# A nanobody against a ribbon-helix-helix antitoxin

The site to be bound mixes acidic, basic and greasy side chains across loops, helices and a strand. A binder that covers the greasy ones must also accommodate their charged neighbours, which are costly to take away from water. The target is a ribbon-helix-helix domain protein, the antitoxin component of a toxin-antitoxin system, and the binder is a 126-residue nanobody.

Target sequence: MEKKIKTGEKEVKMVSIKVTEDFLDKFDLSVRYEAGTVLEFDEERAQDVVGRGLAEYAEPELPQG

Starting nanobody: EVQLQASGGGLVQAGGSLRLSCAASGRTSSIDIMAWFRQAPGKEREFVTAIRWIDGSTSYTDSVKGRFTISRDNAKNTVYLEMNSLKPEDTAVYYCATELPSGSGLPLRDSGYDYWGQGTQVTVSS

Every structure and change in binding described here is a computer model's prediction, not a measurement. Residues are numbered sequentially along each chain, without antibody numbering conventions. Substitutions are always in the binder, and each candidate is compared with the baseline, the best design so far. The starting design has no reliable binding pose.

## The CDR1 and CDR3 loops

Problem. What happens when E99D and S102D place two aspartates in CDR3?

Solution. Predicted affinity is about the same, so the baseline stays. Both aspartates form salt bridges with target Lys26, and the backbone of Asp102 also hydrogen-bonds to it. Pairing with this lysine is evidently not enough here.

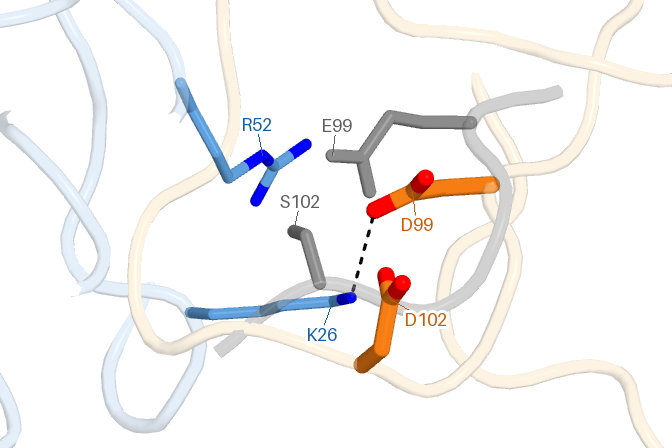
E99D and S102D with target Lys26 and Arg52, showing old side chains in gray, new ones in orange and target residues in blue. Throughout, dashed lines are the polar contacts of just the one model drawn; the text counts only contacts that most of the models share.

Problem. How does CDR1 respond to D32T and I33V?

Solution. Predicted affinity hardly moves, and neither substitution is kept. Removing a charge and trimming a greasy side chain leaves the binder without a dependable pose, so there are no contacts to interpret.

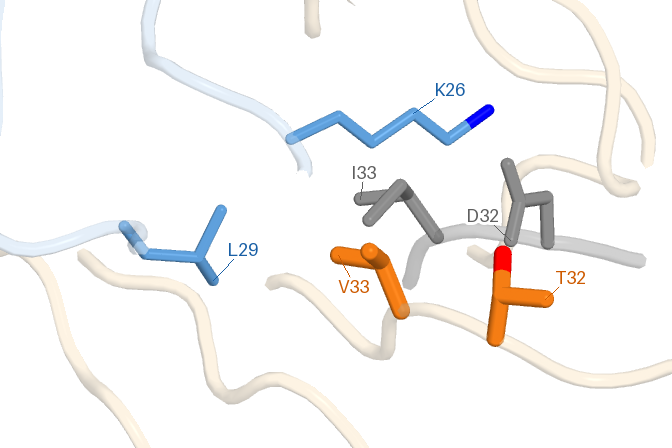
D32T and I33V with target Lys26 and Leu29.

Problem. What follows from S102F and G105D in CDR3?

Solution. Predicted affinity is far higher, and this candidate becomes the baseline. A pose emerges in which Asp105 lies against target Phe23, Lys26 and Val49 and forms a salt bridge with Arg45. It also hydrogen-bonds to the Lys26 backbone and, through its own backbone, to target Arg52. These partners plausibly offset the nearby negative charges of target Asp25 and Asp48. Phe102 makes no lasting contact, so the aspartate is the likelier cause, though the two are not tested separately.

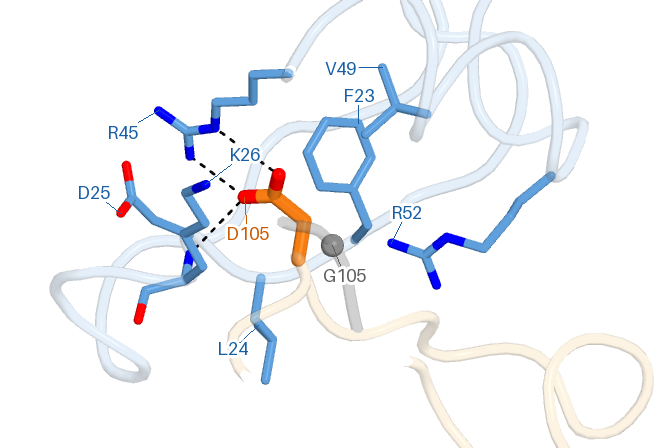
G105D among target Phe23, Asp25, Lys26, Arg45, Val49 and Arg52.

## CDR2 and CDR3 along the target's loop

Problem. What is the effect of T58S in CDR2 with P107V in CDR3?

Solution. The pair gives much lower predicted affinity and is dropped. Position 58 only grazes target Leu29 and Ser30 in either form. Pro107 rests on target Leu54, whereas Val107 meets Leu24, as binder Ser59 now does too. Losing proline's rigid ring may let the loop settle differently.

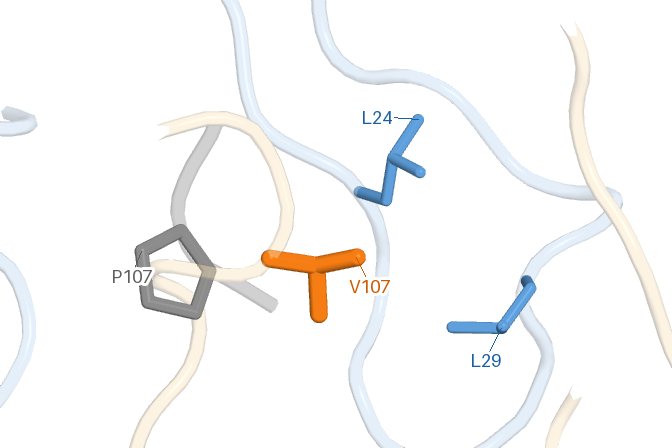
P107V with target Leu24 and Leu29, the old binder laid onto the new pose.

Problem. How does the binder fare with R52W in CDR2 and G103T in CDR3?

Solution. Predicted affinity is far lower, and the baseline stands. Trp52 keeps the arginine's contact with target Leu29 but loses its hydrogen bond to the Lys26 backbone. Thr103, like the glycine, just brushes Lys26. Further away, binder Arg109 loses its salt bridge with target Glu21, hinting at a wider disturbance that either substitution could cause.

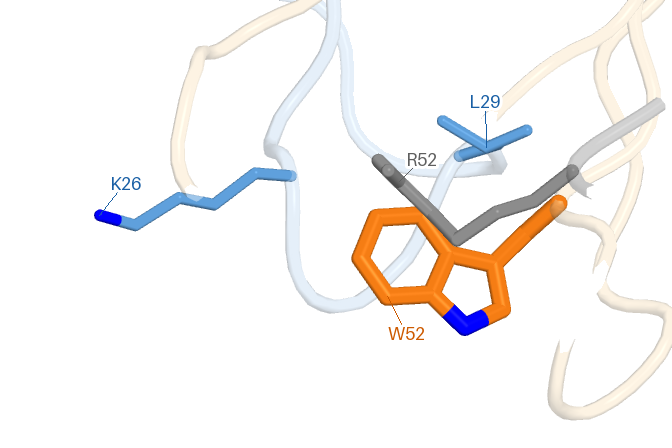
R52W beside target Lys26 and Leu29.

Problem. What do S59Q in CDR2 and L108Y in CDR3 do?

Solution. They leave predicted affinity much lower, with no reliable pose, and are discarded. In the baseline, Ser59 touches target Leu29 and hydrogen-bonds to its backbone. Leu108 pairs backbone to backbone with target Asp22 and nestles against Asp22, Leu24 and Arg32. Both replacements are larger, so crowding is one possible explanation.

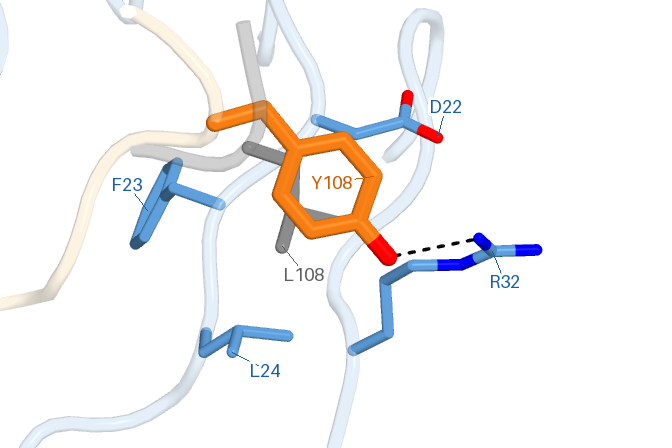
L108Y with target Asp22, Phe23, Leu24 and Arg32.

## CDR3 beside the helical residues

Problem. What comes of E99F and S104R, both in CDR3?

Solution. Predicted affinity is higher, and both are carried forward. Ser104 only skims target Lys26, Asp48 and Arg52. Arg104 forms a salt bridge with Asp48 and lies along target Arg52, despite their like charges. Phe99 lightly touches that same arginine, whereas Glu99 has no stable contact. The salt bridge is a reasonable explanation, but Phe99 may contribute.

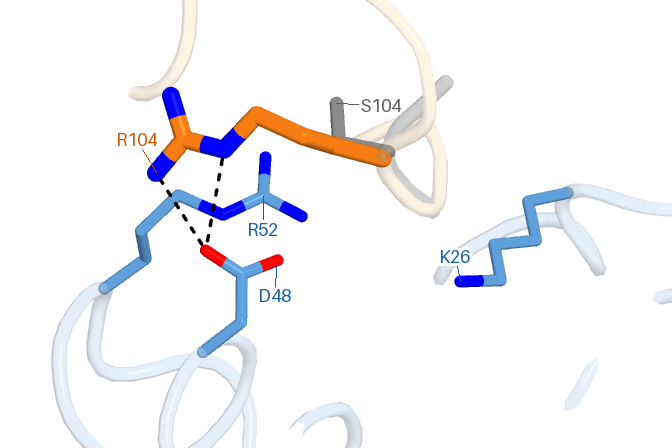
S104R with target Lys26, Asp48 and Arg52.

Problem. How does CDR3 behave with D105A and L108P?

Solution. Predicted affinity is far lower and the pose becomes uncertain, so the baseline is retained. Alanine cannot make the salt bridge from Asp105 to target Arg45. Proline lacks a backbone NH, which could disrupt the pairing of Leu108 with target Asp22. Either loss might be enough.

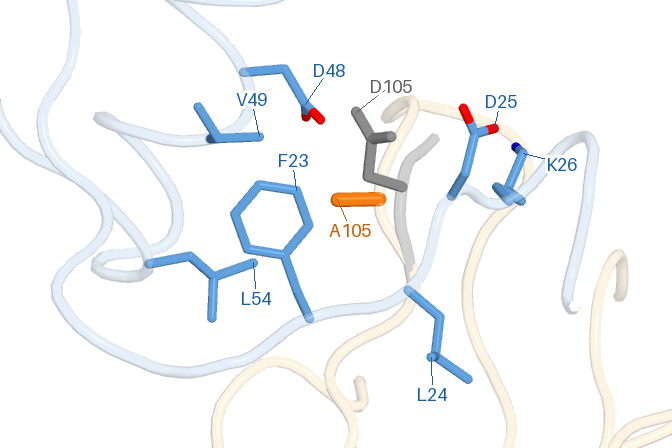
D105A with target Phe23, Asp25, Lys26, Asp48 and Val49.

Problem. What results from R104W and D105G at adjacent CDR3 positions?

Solution. This candidate has much lower predicted affinity and is set aside. Trp104 reaches widely, touching target Phe23, Phe27, Phe41 and Val49 among others, and makes several hydrogen bonds. Binder Asp32 also gains a salt bridge with target Lys26. However, the salt bridges to target Asp48 and Arg45 vanish, binder Arg52 loses its contacts, and Leu106 leaves target Leu29. Broad aromatic packing apparently fails to repay these losses.

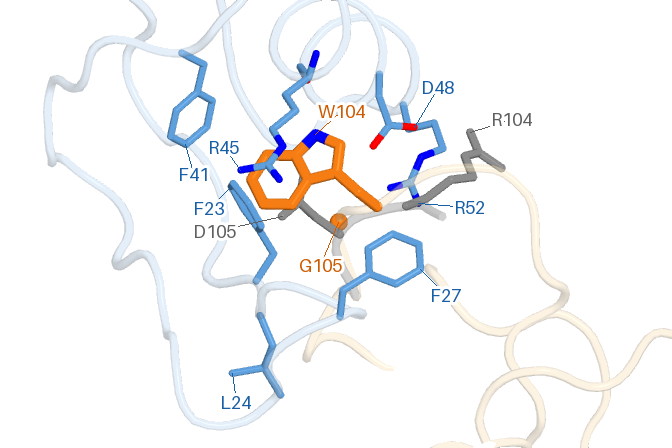
R104W and D105G with target Phe23, Phe27, Phe41, Arg45, Asp48 and Arg52.

## Positions 102 and 103 and other loop sites

Problem. What changes with R52S in CDR2 and G103R in CDR3?

Solution. Predicted affinity is essentially unchanged, and the baseline stays. Ser52 still touches target Leu29, but the hydrogen bonds from positions 52 and 103 to target Lys26 are gone. Binder Ser57 gains contacts with target Asp28 and Leu29, including a hydrogen bond to the Leu29 backbone, which may compensate. Neither lost bond seems indispensable.

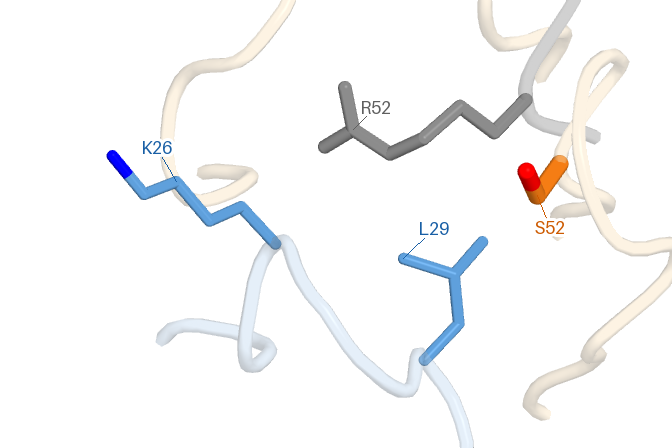
R52S beside target Lys26 and Leu29.

Problem. What if G103R is paired with F99T in CDR3?

Solution. Now predicted affinity is lower, and the pair is not adopted. Arg103 again lacks the glycine's backbone hydrogen bond to target Lys26, and Thr99 loses the light touch on target Arg52. Binder Ile33 gains contact with target Leu29 while Leu106 loses it. The difference from the previous candidate could reflect the loss of Phe99, the absence of the Ser57 contacts, or both.

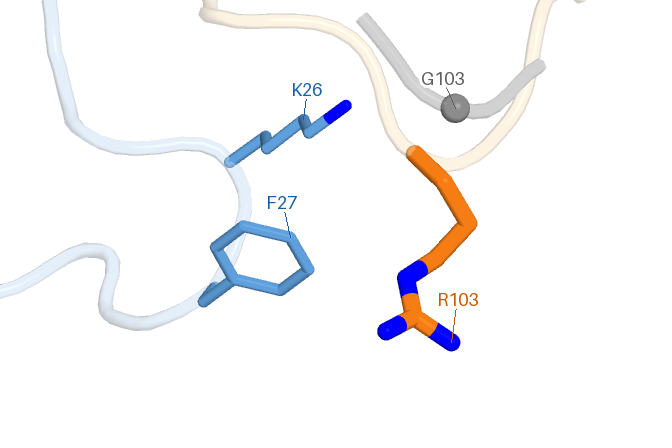
G103R with target Lys26 and Phe27.

Problem. What is the result of I54S in CDR2 with F102R in CDR3?

Solution. The candidate shows higher predicted affinity and becomes the baseline. Neither position holds a persistent target contact before or after, although binder Pro107 now also rests on target Arg52. Both substitutions replace a greasy side chain with a polar one, but direct contacts do not explain the gain.

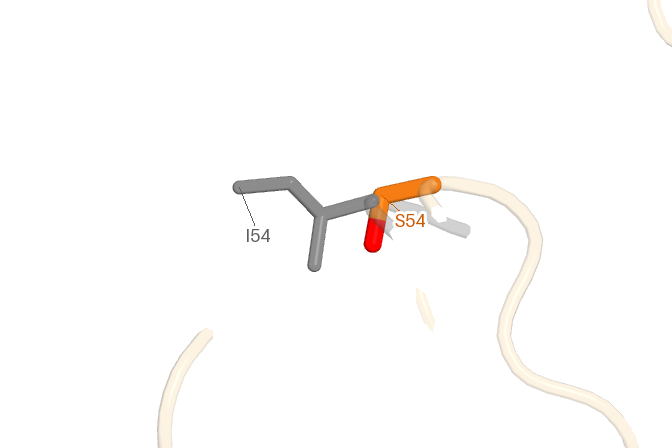
I54S, with no target residue close enough to be drawn.

Problem. How do G103A and L108Q affect CDR3?

Solution. Predicted affinity is far lower, so both are rejected. Gln108 keeps the leucine's backbone pairing with target Asp22 and its contacts with Phe23, Leu24 and Arg32, though a polar amide may suit this partly greasy patch less well. Ala103 loses the backbone hydrogen bond to target Lys26, and binder Asp105 comes near the like charge of target Asp48. The cause cannot be pinned on one substitution.

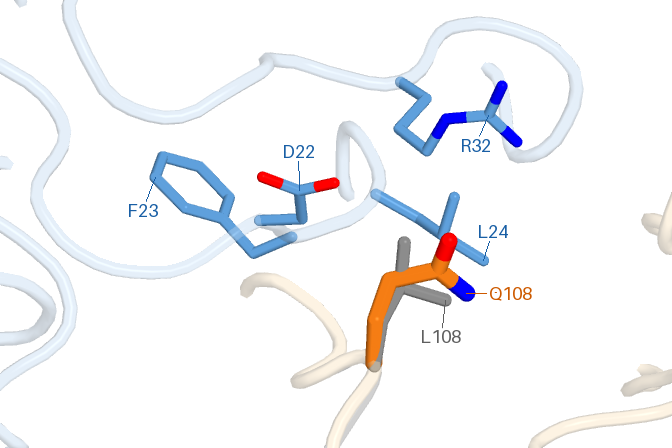
L108Q with target Asp22, Phe23, Leu24 and Arg32.

## CDR2 and CDR3 around target Lys26

Problem. What do the conservative substitutions R52K in CDR2 and D105N in CDR3 bring?

Solution. They bring much lower predicted affinity, and the baseline holds. Lys52 reproduces the arginine's contacts. Asn105 preserves the aspartate's packing, escapes repulsion from target Asp25 and adds hydrogen bonds to Asp48, but loses the salt bridge with Arg45. This suggests that the charge at 105 matters beyond its shape, although the lysine may share responsibility.

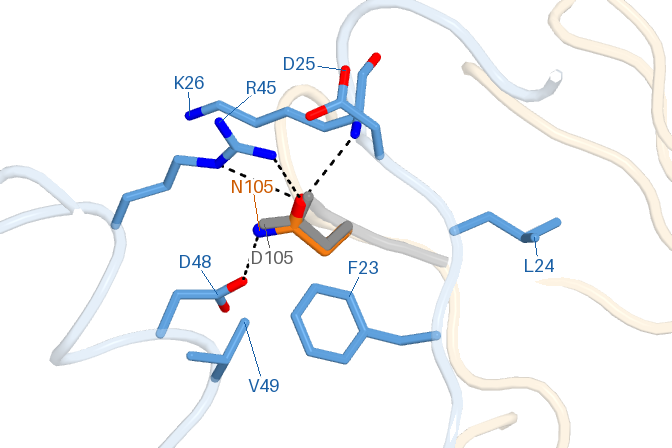
D105N with target Phe23, Asp25, Lys26, Arg45, Asp48 and Val49.

Problem. Where do I51V in CDR2 and G103P in CDR3 lead?

Solution. Predicted affinity ends up far lower, and neither is kept. Val51 makes only a faint new contact with target Leu29. Pro103 loses the backbone hydrogen bond to target Lys26, binder Pro107 leaves target Arg52, and Asp105 approaches target Asp48. Proline's restricted backbone may be reshaping the loop.

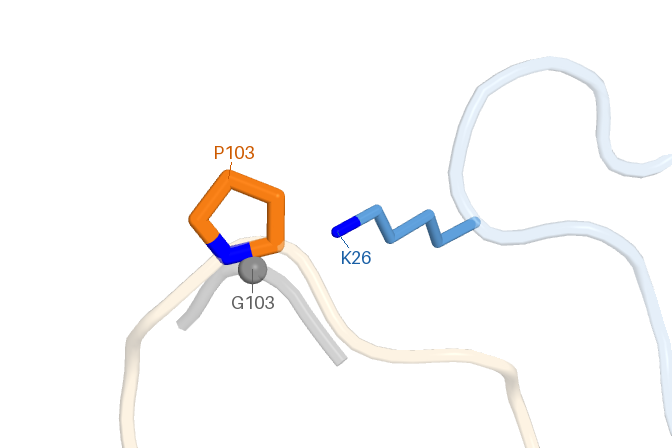
G103P beside target Lys26.

Problem. What happens with D105S and L108E in CDR3?

Solution. Once more predicted affinity is much lower, no trustworthy pose remains, and the baseline stays. Serine removes the charge that pairs with target Arg45. Glutamate puts a negative charge where leucine meets target Phe23, Leu24 and the acidic Asp22. Both changes plausibly hurt.

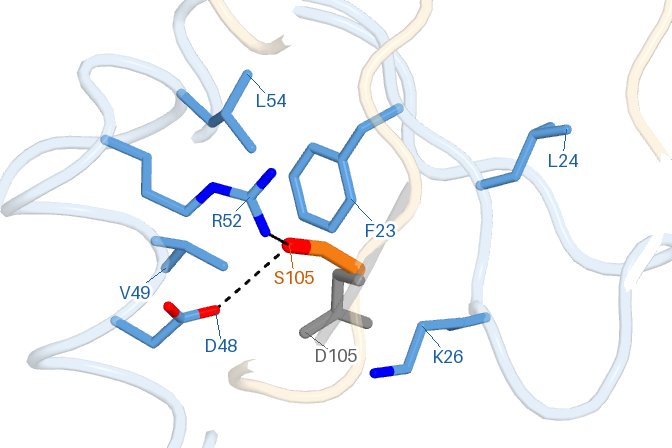
D105S with target Phe23, Lys26, Asp48, Val49 and Arg52.

## The interface as a whole

The best design carries I54S, E99F, S102R, S104R and G105D relative to the start. Its predicted affinity is far higher, and its interface is modelled with confidence.

Best design: EVQLQASGGGLVQAGGSLRLSCAASGRTSSIDIMAWFRQAPGKEREFVTAIRWSDGSTSYTDSVKGRFTISRDNAKNTVYLEMNSLKPEDTAVYYCATFLPRGRDLPLRDSGYDYWGQGTQVTVSS

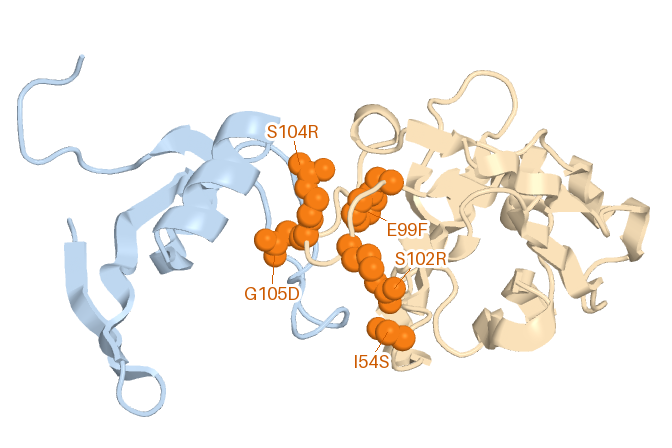
The whole complex, with the target pale blue, the binder pale orange and side chains that differ from the start as orange spheres.

The predictions favor an interface carried mainly by CDR3, though paired substitutions leave each position's share uncertain. They favor aspartate at 105, facing target Arg45 and the Lys26 backbone, and arginine at 104, facing target Asp48. Binder Leu106 and Leu108 supply greasy packing and pair backbone to backbone with target Leu24 and Asp22 respectively. Between them, rigid Pro107 rests on target Arg52 and Leu54, and beyond them Arg109 pairs with target Glu21.

In CDR2, a small Ser59 and binder Arg52 lie against target Leu29, though serine at 52 is tolerated alongside Arg103. Glycine is the safest choice at 103. Phe99 is worth keeping, and polar residues suit the non-contacting positions 54 and 102.

The predictions argue against removing the charge at 105, trading the salt bridges at 104 and 105 for aromatic bulk, replacing Pro107 with valine, or putting tyrosine, proline or a polar side chain at 108.